An arginine at the very end of the chain is the most distinctive residue of this site on the bacterial transcriptional activator protein CopR. It closes a loop on a surface where charged side chains mix with a few hydrophobic ones. The binder is an antibody Fv with a heavy chain (HC) and a light chain (LC).

Target sequence: MLQPREFRLLEYLMRNAGQVVTRTMLLEKVWDYHFDPQTNVIDVHISRLRSKIDKGFERPLLHTIRGAGYMIRDGLR

Starting design: VH: EVQLVESGGGLVQPGRSLRLSCTASGFTFTNYWMSWVRQAPGKGLEWVAEIQIKSRSYHTEYAESVKGRFTISRDDSKSIVYLQMNSLRTEDTALYYCTRDGQHYEGYEYMDDGGTDVWGKGTTVTVSS VL: DIQMTQSPSSVSASVGDRVTITCRASQSIRIDLNWYQQKPGKAPKLLIYAASLLESGVPSRFSGSGSGTDFTLTISSLQPEDFASYFCQQWHITGVTFGGGTKVEME

The predicted pose of the binder on its target:
Amino acid sequence: MLQPREFRLLEYLMRNAGQVVTRTMLLEKVWDYHFDPQTNVIDVHISRLRSKIDKGFERPLLHTIRGAGYMIRDGLR
Amino acid sequence: EVQLVESGGGLVQPGRSLRLSCTASGFTFTNYWMSWVRQAPGKGLEWVAEIQIKSRSYHTEYAESVKGRFTISRDDSKSIVYLQMNSLRTEDTALYYCTRDGQHYEGYEYMDDGGTDVWGKGTTVTVSS
Amino acid sequence: DIQMTQSPSSVSASVGDRVTITCRASQSIRIDLNWYQQKPGKAPKLLIYAASLLESGVPSRFSGSGSGTDFTLTISSLQPEDFASYFCQQWHITGVTFGGGTKVEME
């Protein structure tokens, strides 16, 4: 079961599936923040979301692109 | 030091088989997807095969040019990747590199760099009458 | 299979020159493109991943750009150690394809 913020995070990532979503985009679009809060709030929610949506799948859906951000993939890579 | 060392290359006749080995050291082998890439003399690079990790059921993928003839496998207890090459053809003549793919786990993070950051020195396979 | 068309096949250049190499994919690969450098007798070395991200230890004179089907590797000021062959690689879907390579030679 997804918490409200986790659902919004997943929804945004899925609308942008196959594209890298940056930390700044997530802050603006999911948290409605227009500043850098100097916290790990995104990291915590990404970790929680990953544990819920990747569980039991043969291919991870939520990918981390080093130095760029996060992406939902459609199962090929 | 992160290393990949290939072996098992040689001169063989068309239709014969060879098995290549790649010994890995200096990293957590069981967390990384592994591949073979080949380079014919004076030519470009051609990806050959990929193998995933145990938690992903060791899923494999092959280039169309080798599908049905080559089999990639791994032995996690020995940190070795294999390429079994059957029904060899003259066009399989190449230097075969073992490679570490960018896909790997860092804790709970599934890293998807897509890049191949570690290459061996290669082992030469020559298929000739 | 996704075909990668790399150009030019070779370029003659001098130290200090700006060198530009292009790859075109036969269909969109979004940002799933890497660049490699290969010196004679050596294994390839990863330079750039995800179209534009610099691999650790790679000098900042190397840069990558593009998305979709058209991609560019740029060396802003060629150094003596940069004379080598360069390859692009797509990995968007199952199956991996390399471009044909570009040899950068001393003029």
């Amino acid at each position: 079961m997804l918490q409200p913020r986790e659902f919004r995070l997943l929804e945004y990532l899925m609308r942008n599936a196959g594209q890298v979503v940056t930390r700044t985009m997530l802050l603006e679009k999911v948290w409605d923040y227009h500043f850098d809060p100097q916290t790990n709030v995104i990291d915590v929610h990404i970790s929680r979301l990953r544990s819920k949506i990747d569980k039991g799948f043969e291919r991870p859906l939520l990918h981390t692109i080093r130095g760029a951000g996060y992406m939902i993939r459609d199962g090929l890579r | 030091e992160v290393q990949l060392v290939e072996s098992g290359g040689g001169l063989v006749q068309p239709g014969r088989s060879l098995r290549l080995s790649c010994t890995a050291s200096g990293f957590t082998f069981t967390n990384y997807w592994m591949s073979w890439v080949r380079q014919a003399p004076g030519k470009g690079l051609e990806w050959v095969a990929e193998i995933q990790i145990k938690s992903r059921s060791y899923h494999t993928e092959y280039a169309e040019s080798v599908k049905g003839r080559f089999t990639i496998s791994r032995d996690d207890s020995k940190s070795i990747v294999y390429l079994q090459m059957n029904s060899l053809r003259t066009e399989d003549t190449a230097l075969y590199y073992c490679t570490r793919d960018g896909q790997h786990y860092e804790g709970y993070e599934y890293m998807d760099d897509g890049g191949t950051d570690v290459w061996g020195k290669g082992t030469t396979v020559t298929v000739s009458s | 299979d996704i075909q990668m068309t790399q150009s030019p096949s070779s370029v003659s250049a001098s130290v200090g020159d700006r060198v530009t190499i292009t790859c075109r994919a036969s269909q969109s690969i979004r940002i799933d493109l890497n660049w490699y450098q290969q010196k004679p007798g050596k294994a390839p070395k990863l330079l750039i991943y995800a179209a534009s991200l610099l691999e650790s230890g790679v000098p900042s004179r190397f840069s990558g750009s593009g998305s979709g089907t058209d991609f560019t590797l740029t060396i802003s000021s060629l150094q003596p150690e940069d004379f080598a062959s360069y390859f692009c690689q797509q990995w968007h879907i199952t199956g991996v394809t390399f471009g044909g390579g570009t040899k950068v030679e001393m003029e």

Numbering is sequential along each chain, and every mutant is made from, and compared with, the best design so far. All structures and effects on binding are computed, and none has been tested by experiment.

## Mutant 1: HC Y110N

HC Y110N replaces an aromatic ring in CDR-H3 with a small amide. The starting design has no reliable pose, so the tyrosine's contacts are unknown. The mutant ranks lower and is set aside. Its placement is also uncertain, leaving the predicted loss unexplained.

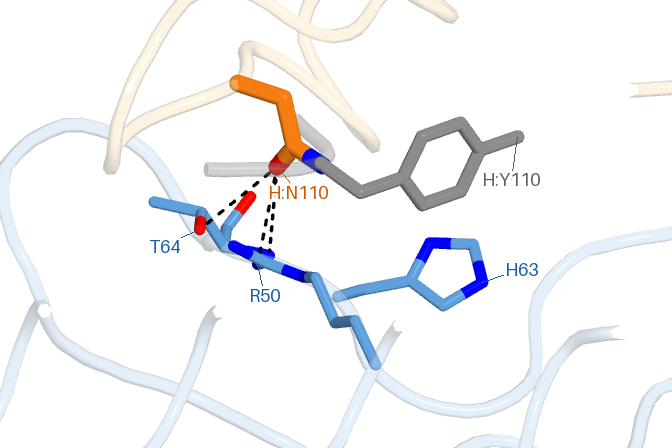
HC Y110N near target R50, H63 and T64, with the old binder laid onto the new pose, the old side chain gray, the new one orange and target residues blue. Each close-up shows one of several predicted models, with close polar atoms joined by dashes; only those that persist from model to model count as bonds in the text.

## Mutant 2: HC E109D

HC E109D shortens an acidic CDR-H3 side chain whose partners are likewise unknown. Predicted binding is essentially unchanged, and the glutamate stays. The pose remains unresolved, but the conserved charge may explain the tolerance.

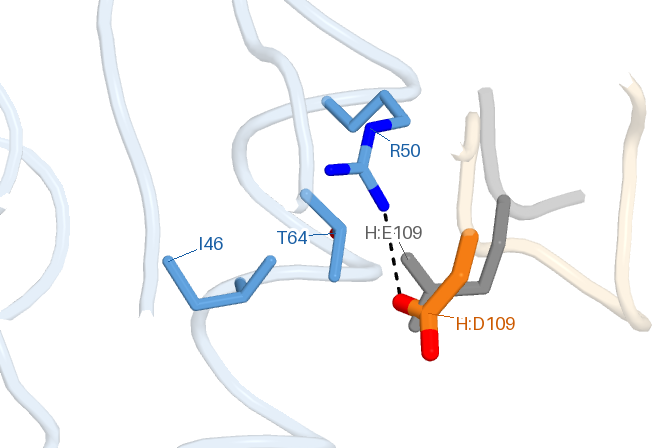
HC E109D beside target I46, R50 and T64.

## Mutant 3: HC Q103N

HC Q103N removes one methylene from a CDR-H3 amide with no assignable contacts. The substitution is predicted to improve binding and is carried forward. The complex can now be placed, yet HC N103 makes no consistent contact with the target. The benefit may be indirect, perhaps through the shape of the loop.

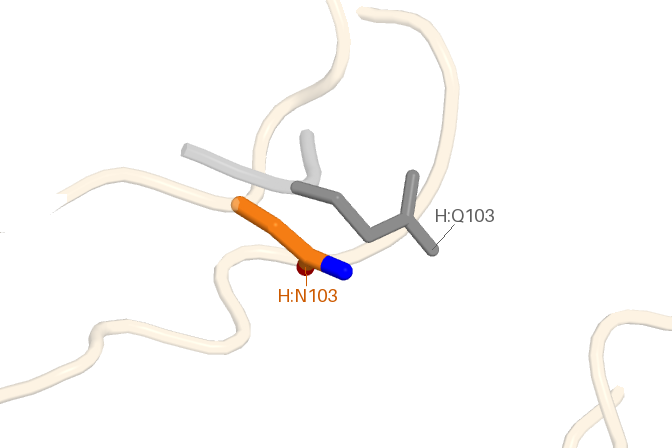
HC Q103N, with no target residue near enough to be drawn.

## Mutant 4: HC E50W, Q52Y and Y105I

In CDR-H2, HC E50W replaces a salt bridge partner of target R59, and HC Q52Y replaces an amide that hydrogen bonds to the backbone of target E58. In CDR-H3, HC Y105I replaces a ring that grazes target P60. Together they bring a large predicted loss and are dropped. No dependable pose remains. Bulky rings may disrupt the polar CDR-H2 contacts, although the three effects cannot be separated.

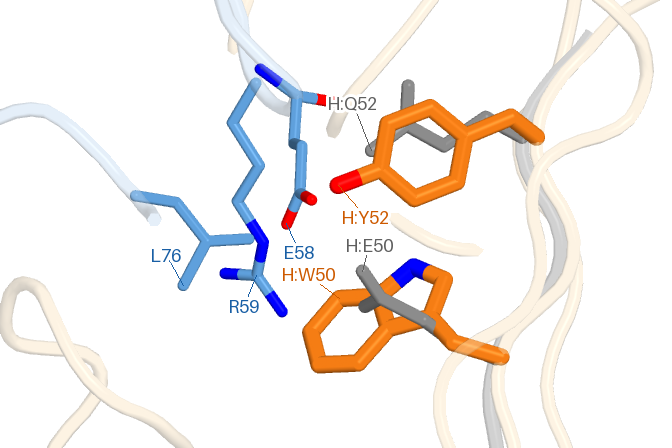
HC Q52Y and E50W near target E58, R59 and L76, with the mutant laid onto the earlier pose.

## Mutant 5: HC D112Y

HC D112Y exchanges a CDR-H3 acid for an aromatic residue. The aspartate forms a salt bridge with target R73, hydrogen bonds to target H63, lies against target H63 and I65, and pairs backbone to backbone with target T64. This mutant ranks far lower and is not kept. It cannot be placed with confidence, suggesting that the design, as it stands, relies on the aspartate's polar contacts.

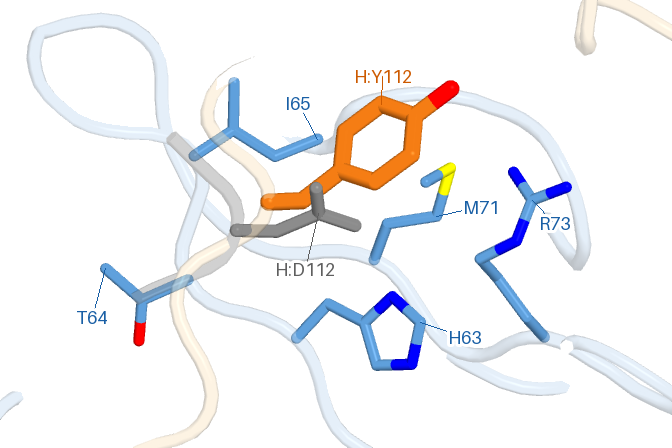
HC D112Y among target H63, T64, I65, M71 and R73.

## Mutant 6: HC H59D

HC H59D puts an acid in CDR-H2 where histidine rests against target E58. The ranking hardly moves, and histidine is retained. HC D59 has no persistent target contact. Elsewhere, HC W33 leaves target P60 and HC Q52 and R56 lose hydrogen bonds to the target backbone, while LC I31 gains packing against target G18. The histidine contact appears dispensable.

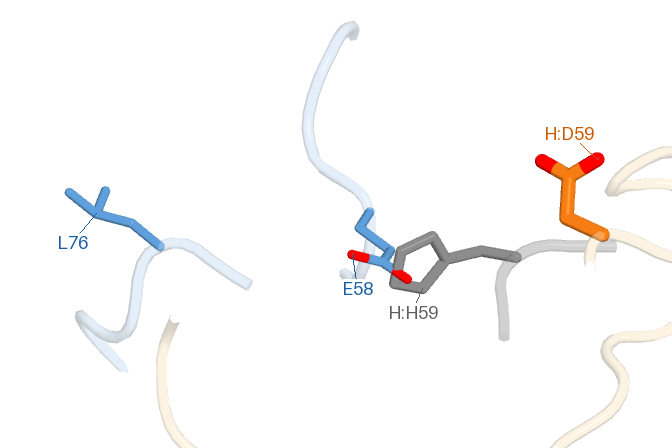
HC H59D near target E58 and L76.

## Mutant 7: HC Y110Q

HC Y110Q replaces a tyrosine that now lies against target P60 and H63 and shares a backbone hydrogen bond with target T64. The mutant is predicted to bind much more weakly and is discarded. Its pose is unreliable. Both amides tried here rank lower, which suggests that this patch prefers a large, mostly nonpolar side chain.

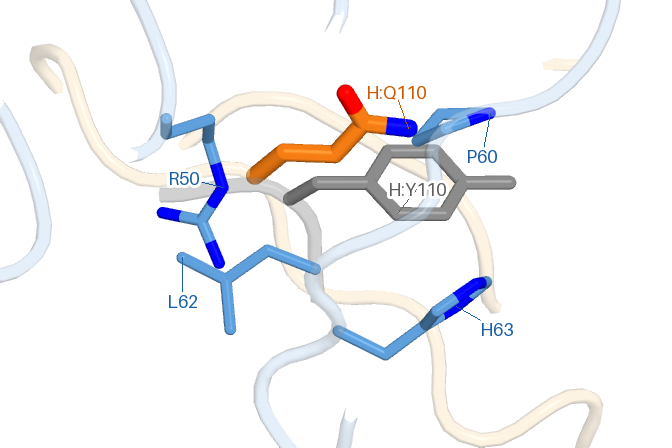
HC Y110Q with target R50, P60, L62 and H63.

## Mutant 8: LC H92R

LC H92R introduces a positive charge in CDR-L3, where histidine only brushes target D74. The result is a predicted loss, so histidine stays. Although arginine could in principle pair with that aspartate, no trustworthy pose emerges. Repulsion from nearby target arginines is one possible cause.

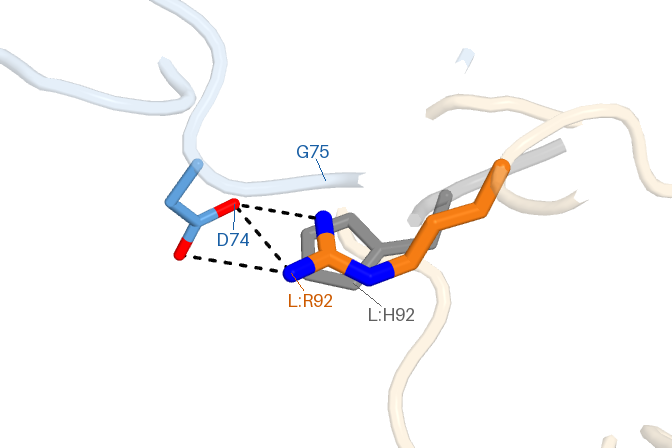
LC H92R beside target D74 and G75.

## Mutant 9: HC W33L, HC D112Y and LC T94Y

HC W33L shrinks a CDR-H1 residue that covers target R59 and P60. HC D112Y again removes the acid paired with target R73, and LC T94Y enlarges a CDR-L3 residue with no regular target contact. The combination ranks higher and becomes the best design so far.

The pose shifts. HC Y112 spreads across target H63, I65, M71 and R73 and keeps the backbone bond to target T64. HC L33 lightly touches target R77, as LC Y94 does target L76. HC E50 gains a salt bridge with target R77, while HC Q52 and R56 trade earlier hydrogen bonds for ones to the backbone of target L76. Since HC D112Y alone ranks far lower, the tyrosine probably suits only the shifted arrangement, and no single substitution can take the credit.

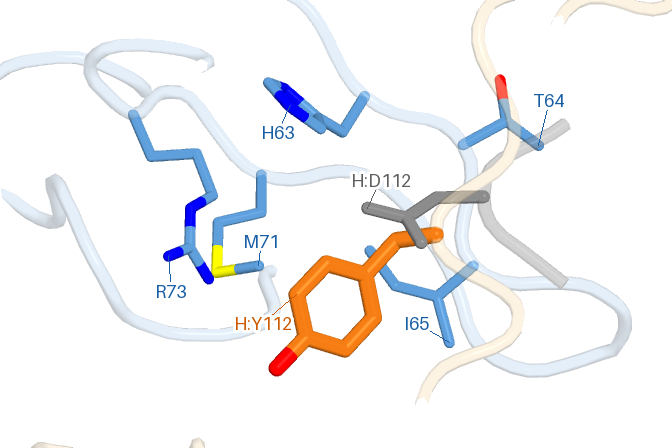
HC D112Y with target H63, T64, I65, M71 and R73.

## Mutant 10: HC S55R

HC S55R places a long, basic side chain in CDR-H2, where serine just reaches target E58. A predicted gain follows, and the substitution is kept. HC R55 only skims target F57 and E58, but HC E61 now meets target L76, and the backbones of LC W91 and I93 hydrogen bond to target R73 and L76, respectively. Attraction to target E58 or these more distant adjustments may account for the gain.

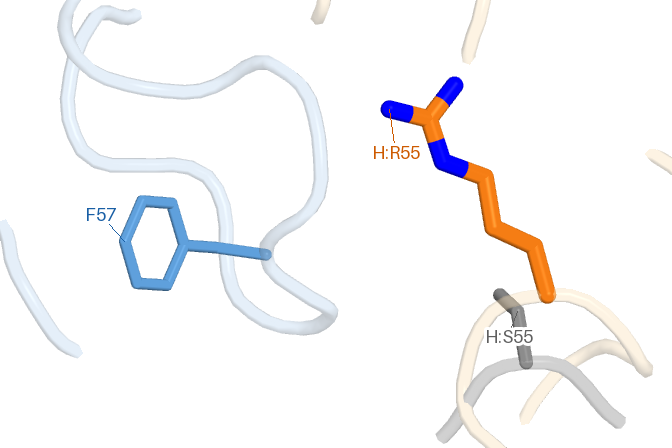
HC S55R next to target F57.

## Mutant 11: HC D101L

HC D101L removes a CDR-H3 acid that both packs against target R77 and forms a salt bridge with it. The substitution is predicted to impair binding and is not adopted. Leucine preserves the packing without the charge pair, and LC W91 exchanges its hydrogen bond to target R73 for packing. Nonpolar contact seems a poor replacement for a countercharge to the terminal arginine.

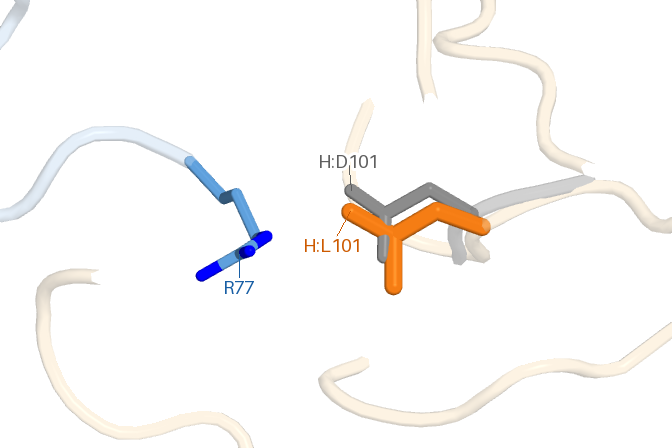
HC D101L beside target R77.

## Mutant 12: HC N103W, HC Y110L and LC I93Y

HC N103W replaces an amide now hydrogen bonded to the backbone of target R77. HC Y110L removes a ring lying against target P60, H63 and R77, and LC I93Y alters a residue whose backbone pairs with that of target L76. The mutant ranks lower, and none of the three is kept.

HC W103 contacts target I65, L76 and R77. HC L110 retains the contacts with target P60, H63 and T64 but meets L76 in place of R77. LC Y93 lies along target D74 and G75, hydrogen bonding to the former. The added packing may not compensate for rearranged hydrogen bonds along the target's tail, but the responsible substitution is unknown.

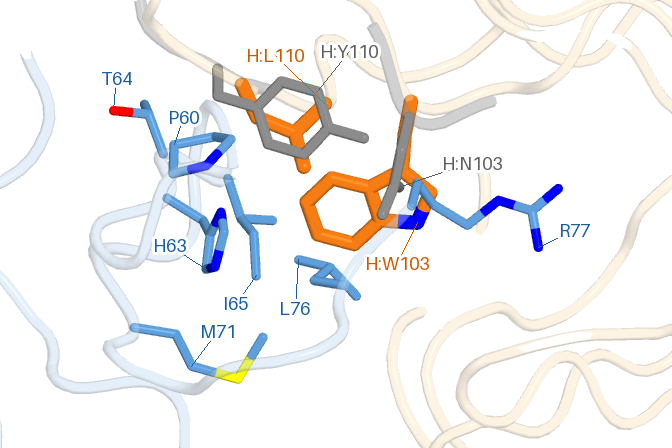
HC Y110L and N103W among target P60, H63, I65, L76 and R77.

## Mutant 13: HC N103D, HC M111S and LC W91T

HC N103D converts the amide bonded to the backbone of target R77 into an acid. HC M111S shortens a side chain resting on target T64 and R66. LC W91T replaces a tryptophan that flanks target R77 and bonds through its backbone to target R73. The predicted loss is large, and the mutant is rejected. Without a credible pose, lost packing and the new charge both remain possible causes.

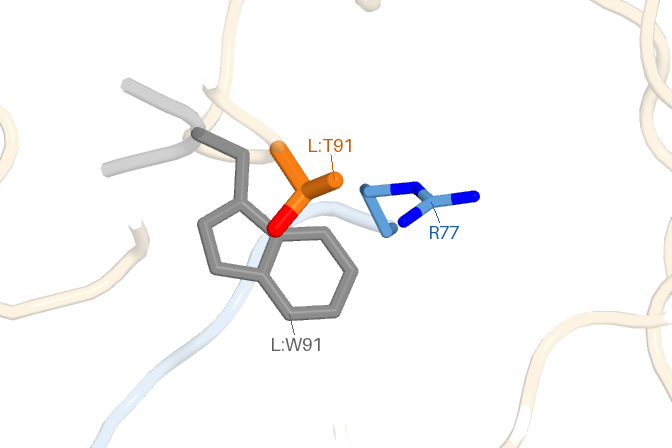
LC W91T near target R77.

## Mutant 14: HC R56M

HC R56M neutralizes a CDR-H2 arginine that hydrogen bonds to the backbone of target E58, G75 and L76 and contacts target P60 and the similarly charged R59. The two designs rank about equally, so arginine remains. Methionine keeps only the packing against target P60. Relief of charge repulsion may offset the lost hydrogen bonds.

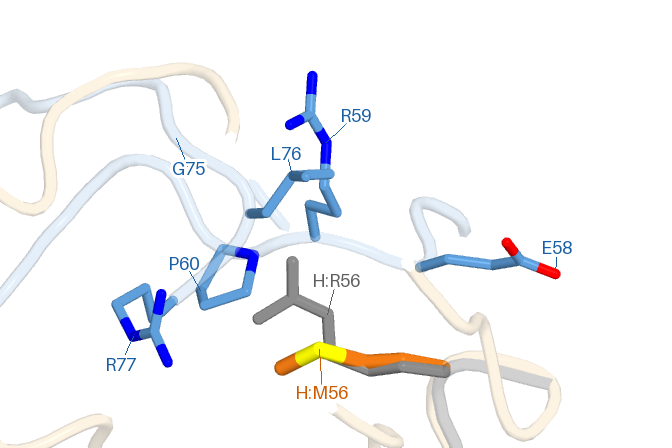
HC R56M among target E58, R59, P60, G75 and L76.

## Mutant 15: LC D32Q

LC D32Q substitutes a neutral amide for the CDR-L1 acid that forms a salt bridge with target R73. The mutant ranks far lower and is set aside. In a shifted pose, glutamine contacts target Q19 and V20 and bonds to the latter's backbone, while HC Y112 loses target H63. The salt bridge probably helps hold the binder in register.

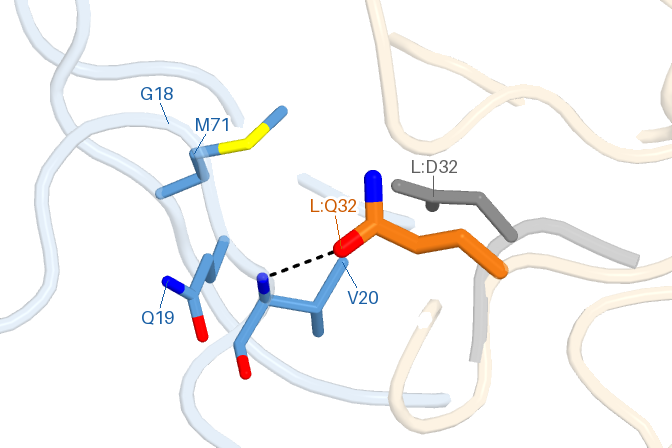
LC D32Q near target G18, Q19, V20 and M71, with the old binder laid onto the new pose.

## Mutant 16: LC D32L

LC D32L replaces the same partner of target R73 with a hydrophobic side chain of similar shape. Binding is predicted to be much weaker, and aspartate is retained. The model yields no settled pose. With both polar and nonpolar neutral replacements ranking far lower, the negative charge is likely what matters.

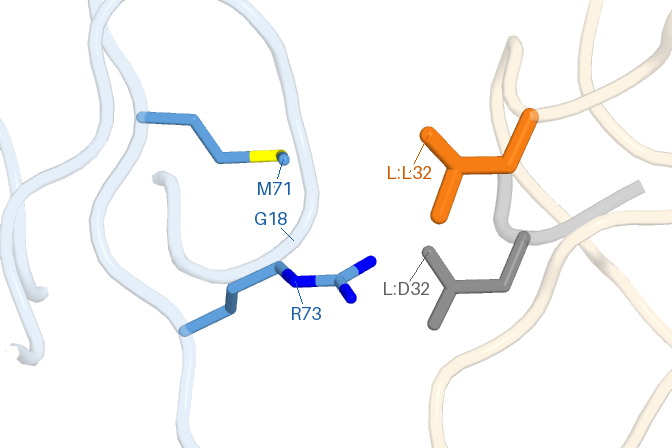
LC D32L with target G18, M71 and R73.

## Mutant 17: HC E106N

HC E106N turns a CDR-H3 glutamate, paired with target R66, into a shorter neutral amide. This is predicted to impair binding severely and is not carried forward. Asparagine makes no lasting target contact, and HC R56, S57 and Y105 lose contacts with target R59, E58 and P60, respectively. The salt bridge may therefore steady a wider part of the interface.

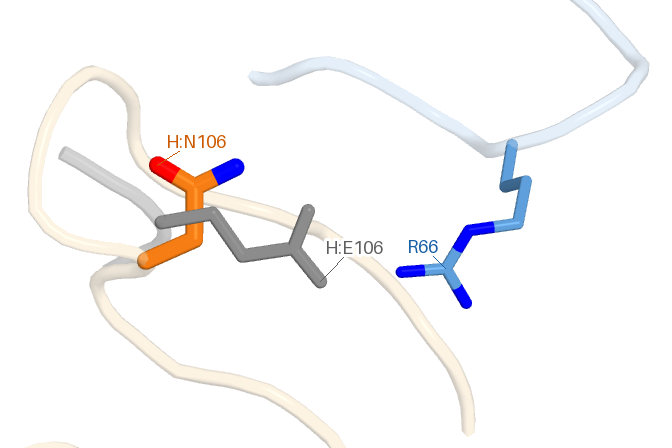
HC E106N beside target R66.

## The best design and the preferences of the site

Mutant 10 is the best design overall, carrying HC W33L, S55R, Q103N and D112Y together with LC T94Y. It ranks far higher than the starting design, and its interface is predicted with moderate confidence.

Final design: VH: EVQLVESGGGLVQPGRSLRLSCTASGFTFTNYLMSWVRQAPGKGLEWVAEIQIKRRSYHTEYAESVKGRFTISRDDSKSIVYLQMNSLRTEDTALYYCTRDGNHYEGYEYMYDGGTDVWGKGTTVTVSS VL: DIQMTQSPSSVSASVGDRVTITCRASQSIRIDLNWYQQKPGKAPKLLIYAASLLESGVPSRFSGSGSGTDFTLTISSLQPEDFASYFCQQWHIYGVTFGGGTKVEME

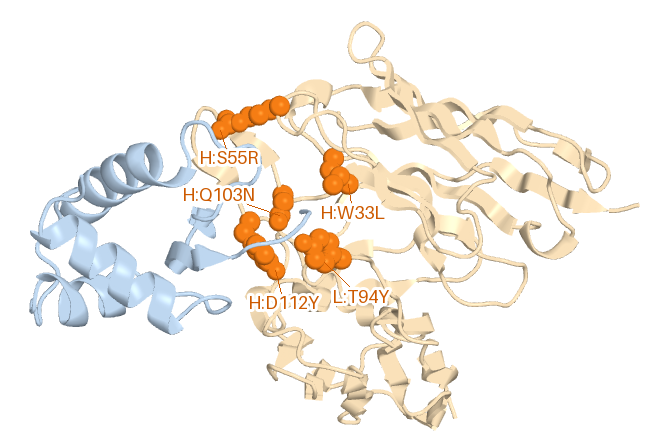
The final complex, with the target pale blue, the binder pale orange and side chains that differ from the start as orange spheres.

The predictions favor a binder that meets the target's arginines with acids. HC E50 and D101 pair with target R77, LC D32 with target R73, HC E106 and D113 with target R66, and HC E109 with target R50. Single substitutions support this most strongly at LC D32 and HC E106, followed by HC D101.

They also favor large side chains at HC Y110, M111 and Y112, where CDR-H3 pairs with the backbone of target T64 and covers the surrounding surface, although HC Y112 is favored only alongside its companion substitutions. At the target's tail, HC L33, LC W91 and LC Y94 supply packing, while HC Q52, HC N103 and the backbone of LC I93 supply hydrogen bonds. Asparagine is preferred to glutamine at HC 103, and arginine to serine at HC 55.

The predictions argue against neutralizing LC D32, HC D101 or HC E106, placing an amide at HC 110 or an arginine at LC 92, and, less certainly, replacing the polar residues around the target's tail with bulky rings.